Substitutions in a minibinder designed against holo-[acyl-carrier-protein] synthase

Target sequence: MMKVKVGCDIVEIKRFNKLDSKTLNKIFHKNELKNLKSESLAGLFAAKESCKKVFDDLDWHDIEIKKKRNSKPFLILKKDRDVLNYDLSISHDGEYAIATVVFLTKKP

Starting binder sequence: GDDEEDEEEARKIIKAAAKQFLRSAKVLVKYFEKEGVEIEFEPSISDSSGNKELVEELKEEFKKAFEELEKAVS

Computed backbone of the complex, before any changes:
């Protein structure tokens, strides 16, 4: 038996203007902070929030989002959640960023 | 318009996100249709936006998409 689970989160981009490094390191992996603008950080935050709502025992660093050159971002979960497949979408426009994650999981 | 971003632009990305959810979910479900699939909608909607109207519209659009997915799977 399989389940389809969805998370979606919307966040204000300006919330990520001038965050201190202590706060950034609490939420993001070092790899995720490399050369990012506020809108990108907001998108990553929304993606992590979406994942945490689907799997409420995940912490910020249990979720890593990477981007290959000129390709769609991809998701790494550092805890086994029986995820068979997923899709992650991140976008921003104006004052907001939005992320949607869809998981196909095995029923525990 | 082509001017500054506003709430209309946010509503457009919300509708696009719900459509993308539906498309992605259909593809994932089709991949495993022989295994049997139980659909469980678990929306994650953050209040961090500070705009409750946008959050409610997000919930509404995803509810519509979830209902459409249920019809497609049943």

The site on holo-[acyl-carrier-protein] synthase consists mainly of β-strands, spanning roughly target residues 2–12 and 85–104. The 74-residue binder lays its first helix across these strands, runs its own strand beside the target's N-terminal strand, and rests its second helix near target C8 and I10. All structures and binding outcomes described here come from prediction, and none has been measured. Each mutant is made from the parent, meaning the best design so far, and compared with it. Target residues are labelled as such; all others belong to the binder.

The F21Y/E42A mutant is predicted to bind more loosely than the starting design, which remains the parent. In the first helix, F21 lies against target V6 and V102, whereas tyrosine keeps only the former contact, perhaps because its hydroxyl suits this nonpolar patch poorly. Strand residue E42 only grazes the target here and alanine makes no stable contact, but either substitution could contribute.

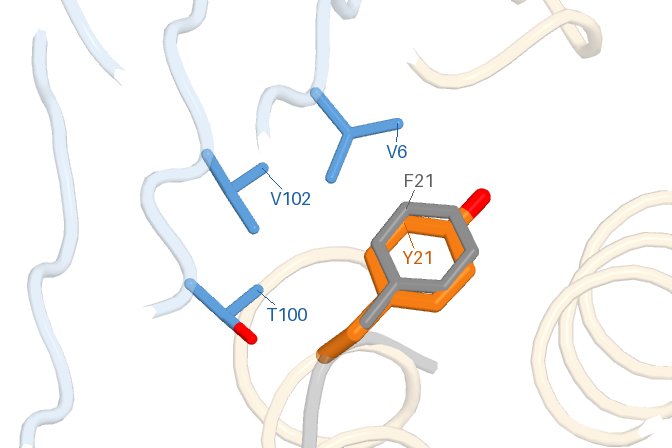
F21Y beside target V6, T100 and V102, with the old side chain in gray, the new one in orange and target residues in blue. These views use one predicted model apiece and draw its polar contacts as dashes; some don't hold up in repeat predictions, and the text doesn't count them.

A17Q with S44N is predicted to strengthen the interaction, and this mutant becomes the parent. In the first helix, glutamine retains alanine's contact with target I98 and reaches the hydroxyl-bearing target residues S89, S91 and T100, hydrogen bonding to each. On the strand, N44 keeps the backbone pairing with target C8 and adds bonds to target V6. Both changes plausibly help.

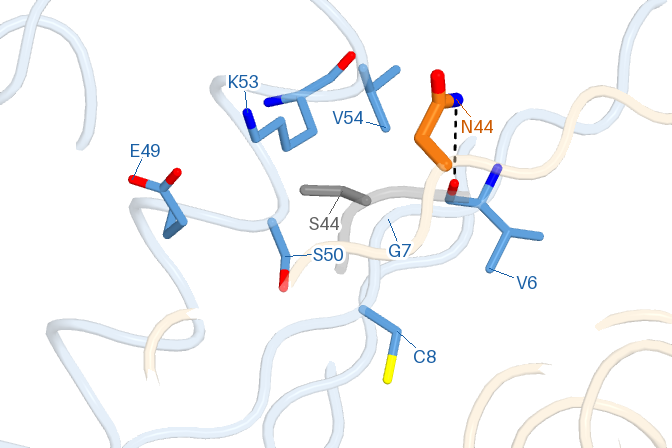
S44N with target V6, G7, C8 and K53.

For Q17T/E42R, computed affinity is far lower than the parent's, and the pair is discarded. Threonine still touches target I98 but appears too short to reach the hydroxyl cluster. E42, which in this parent pairs with the backbone of target V4 and V6 and forms a salt bridge to target K5, gives way to an arginine that hardly engages. Charge repulsion may compound the lost hydrogen bonds.

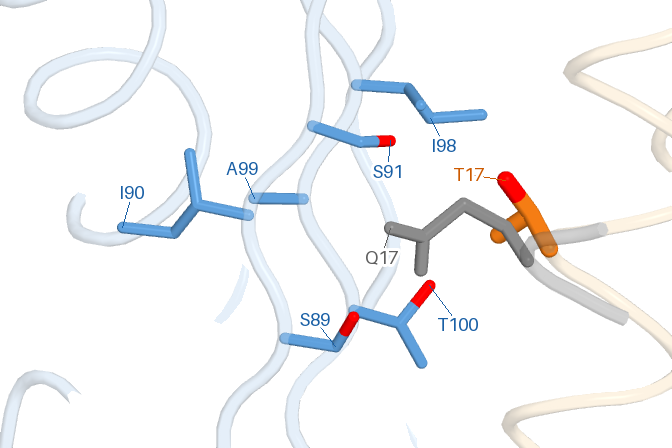
Q17T with target S89, S91, I98 and T100.

F32M/E42D is expected to weaken binding and is not kept. Methionine, late in the first helix, preserves contact with target M2 and L104 but loses target L84. Aspartate retains the backbone bond to target V6 while losing target V4 and K5, suggesting that negative charge without glutamate's reach is insufficient.

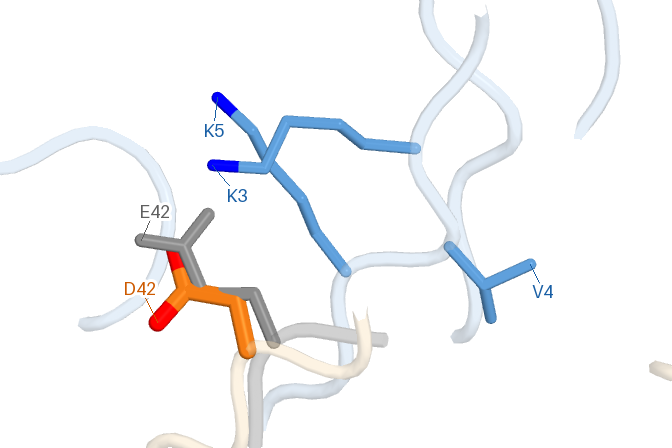
E42D with target K3, V4 and K5.

The I39V mutant is predicted to bind on par with the parent, which stays in place. Either strand residue rests against target V4, so isoleucine's extra carbon seems dispensable.

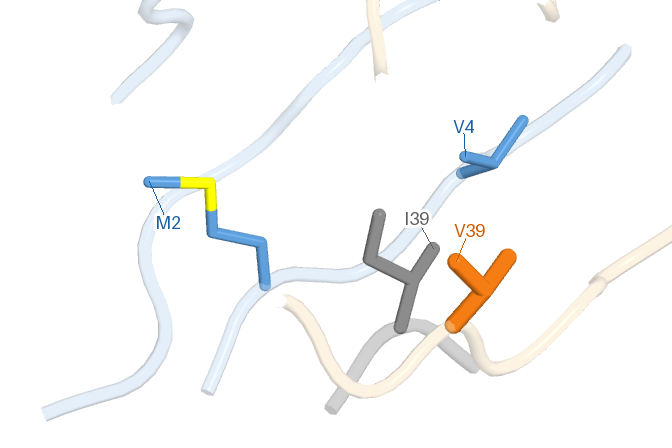
I39V with target M2 and V4.

E40I with S48K weakens the modelled interaction and is dropped. Isoleucine loses the strand's backbone bond from position 40 to target M2, along with its contact with target M1. In the loop after the strand, lysine gains a salt bridge to target E49 and a backbone bond to target E12, but gives up hydrogen bonds to target D9 and R15. The gains apparently fail to cover the combined losses.

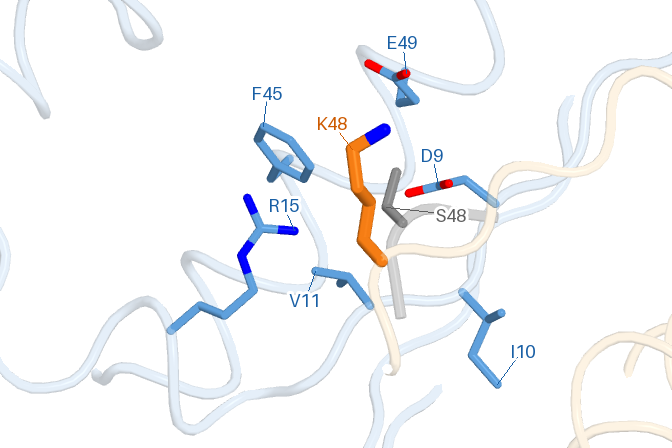
S48K with target D9, V11, R15 and E49.

Predicted affinity is higher for Q20F, which is carried forward. Glutamine at this first-helix position only brushes target D87 and S89, whereas phenylalanine lies across target D87, L88, S89 and T100. The broad ring probably helps by covering more of the sheet, even though these neighbours are mostly polar.

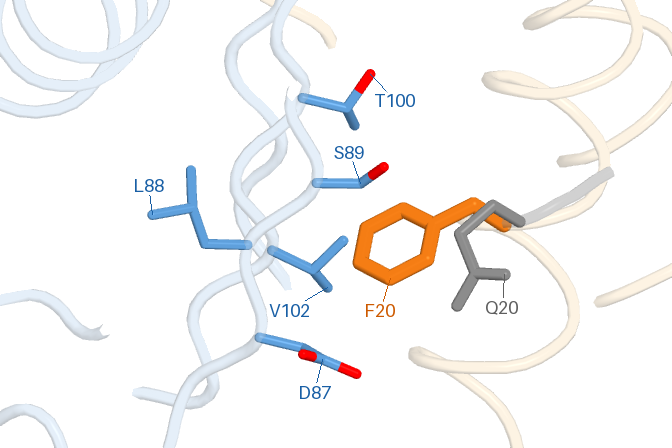
Q20F with target D87, L88, S89 and T100.

Q17A/F20H is expected to weaken binding greatly, so the parent stands. Alanine removes the hydrogen bonds to target S89, S91 and T100. The smaller, more polar histidine ring bonds to target D87 but no longer covers target L88 or T100. The cost cannot be divided between the substitutions.

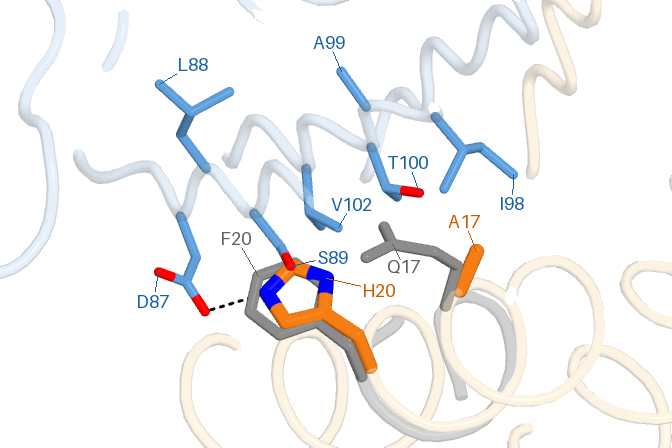
F20H and Q17A with target D87, L88, S89, I98 and T100.

The F32A/S48D mutant is predicted to bind more tightly and replaces the parent. Alanine still touches target M2 and L104, as phenylalanine does. Aspartate adds a salt bridge to target R15, a backbone bond to target E12 and contact with target F45. These gains may outweigh its proximity to the acidic target D9 and E49, although neither substitution is tested alone.

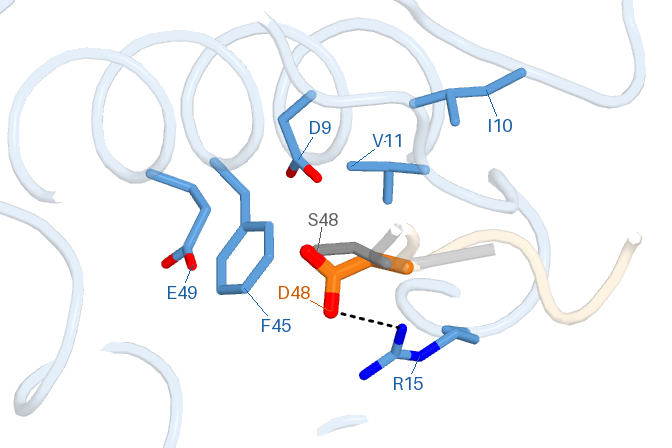
S48D with target D9, R15, F45 and E49.

E9K with V37E strengthens the predicted interaction, and both are retained. Position 9 in the first helix touches target D93 before and after, and a positive charge should suit that neighbour better. In the loop before the strand, valine's marginal contacts are replaced by glutamate's hydrogen bond to the target M1 backbone and packing against target M2. Either change could account for the gain.

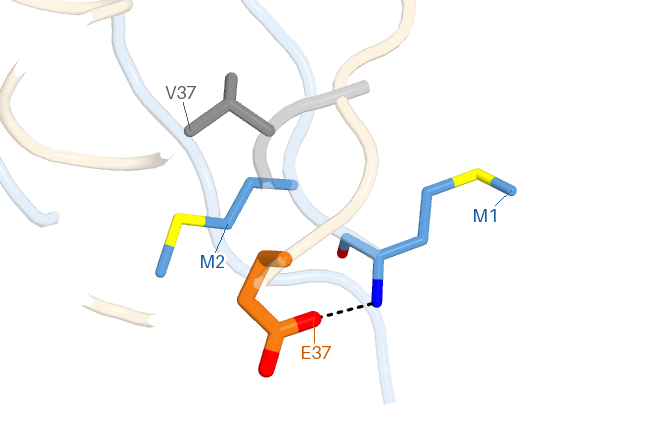
V37E with target M1 and M2, the old binder superimposed on the new pose.

For I13L/L54V, computed affinity is lower, and the parent is kept. In the first helix, leucine retains contact with target S91, H92 and I98 and adds target D93 and Y96. Position 54 in the second helix still meets target I10 and Y96. These local contacts do not explain the decline, though elsewhere S46 loses its backbone bond to target I10.

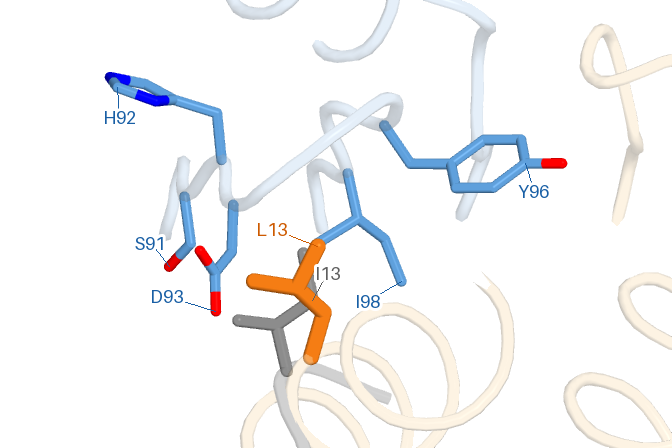
I13L with target S91, H92, D93, Y96 and I98.

Y31E/L54V is expected to leave binding about unchanged and is not adopted. Position 31 in the first helix trades packing against target L104 for a hydrogen bond to target N85, while V54 again keeps leucine's partners. This points to I13L as the liability in the preceding mutant, unless Y31E is masking a cost of L54V.

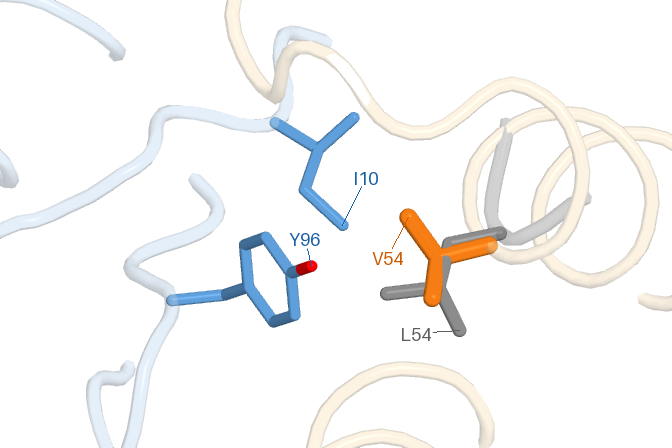
L54V with target I10 and Y96.

The D47Y/F62Y mutant is predicted to bind more loosely and is set aside. Strand position 47 goes from slight contact to a backbone hydrogen bond with target D9. In the second helix, Y62 keeps phenylalanine's packing against target C8 and T100 and bonds to the latter. However, S46 and D48 lose backbone bonds to target I10 and E12, respectively, so disturbed strand pairing may be responsible.

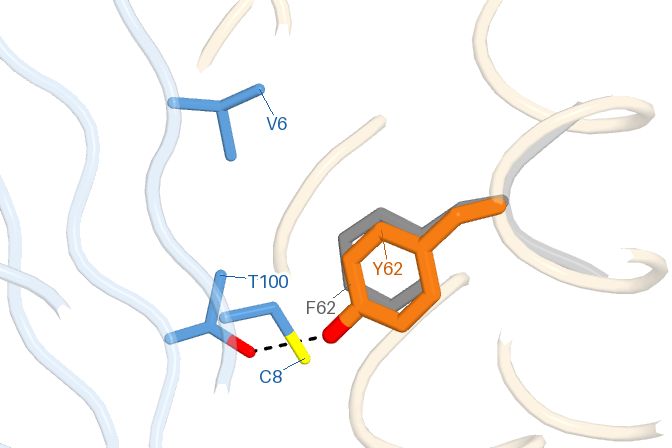
F62Y with target V6, C8 and T100.

D6Q with I39V leaves the modelled interaction about as strong, and the parent is unchanged. Early in the first helix, glutamine removes a like-charge approach to target E95 and keeps the bond to its backbone, but loses contact with target G94. V39 again rests against target V4.

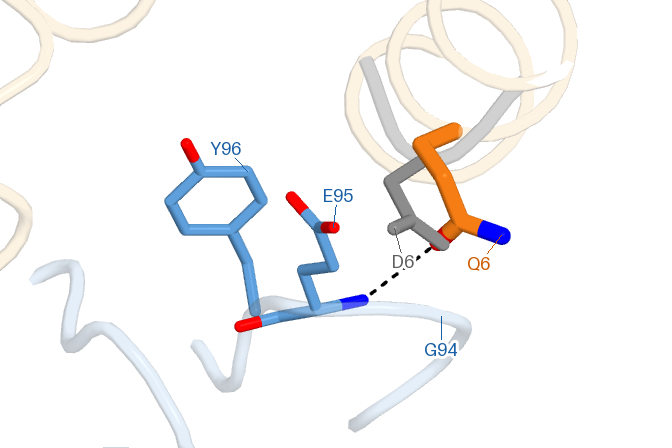
D6Q in the double mutant, with target G94, E95 and Y96.

Predicted affinity for D6Q alone is similar to the parent's, and it is not retained. Glutamine here preserves aspartate's contacts with target G94 and E95, suggesting that the charge repulsion it relieves costs little.

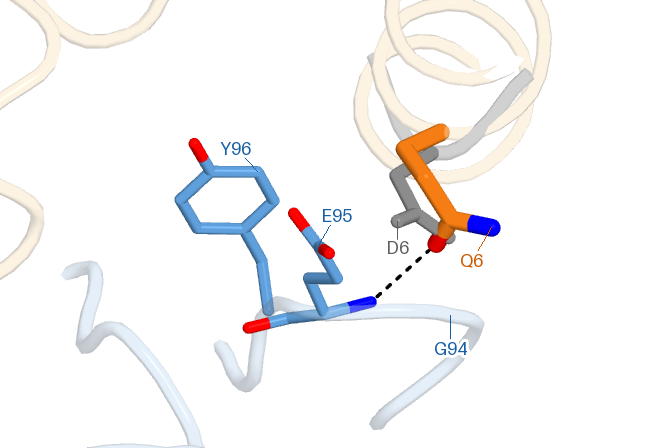
D6Q alone, with target G94, E95 and Y96.

N51L/L58F is expected to weaken binding sharply and is rejected. Leucine replaces the loop's hydrogen bond to target Y96 with nonpolar contact. In the second helix, phenylalanine adds target D9 and I98 to leucine's partners, target C8 and I10, while V55 loses target I10 and D48 its bond to target E12. Crowding by the ring, the missing bond at position 51, or both may be the cause.

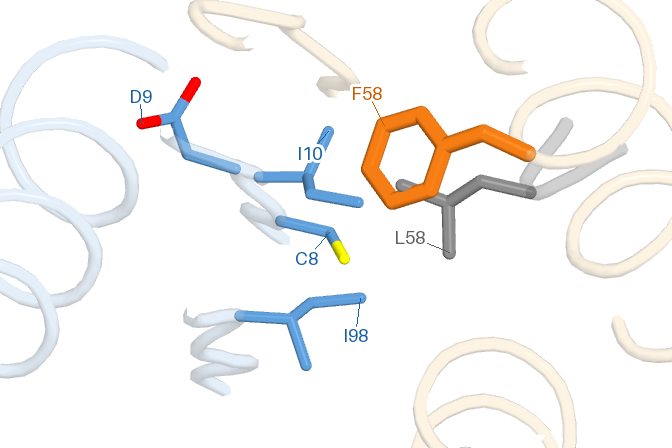
L58F with target C8, D9, I10 and I98.

The best design overall carries E9K, A17Q, Q20F, F32A, V37E, S44N and S48D. It is predicted to bind far better than the starting design, and its interface is modelled with confidence.

Final binder sequence: GDDEEDEEKARKIIKAQAKFFLRSAKVLVKYAEKEGEEIEFEPNISDDSGNKELVEELKEEFKKAFEELEKAVS

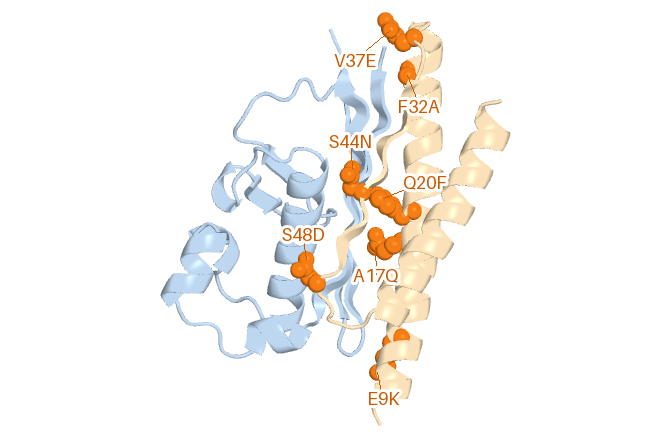
The final complex, with the target in pale blue, the binder in pale orange and side chains that differ from the start as orange spheres.

The predictions favor a binder whose residues 38–49 pair backbone to backbone along target M2–E12, with glutamate at 37, 40 and 42, asparagine at 44 and aspartate at 48 facing target R15. On the first helix, they favor glutamine at 17, long enough to reach target S89, S91 and T100, and phenylalanine at 20, the only gain isolated by a single substitution. Nonpolar I13, F21, L58 and F62 cover the sheet, and N51 bonds to target Y96. Positions 6 and 39 tolerate modest changes, as 31 and 54 appear to.

The changes to avoid, all inferred from paired substitutions, are shortening residue 17, shrinking the ring at 20, placing positive charge at 42 or 48, and adding hydroxyls or bulk at 21, 58 and 62. A new local contact is generally a poor trade in these models when backbone pairing along the strand is lost.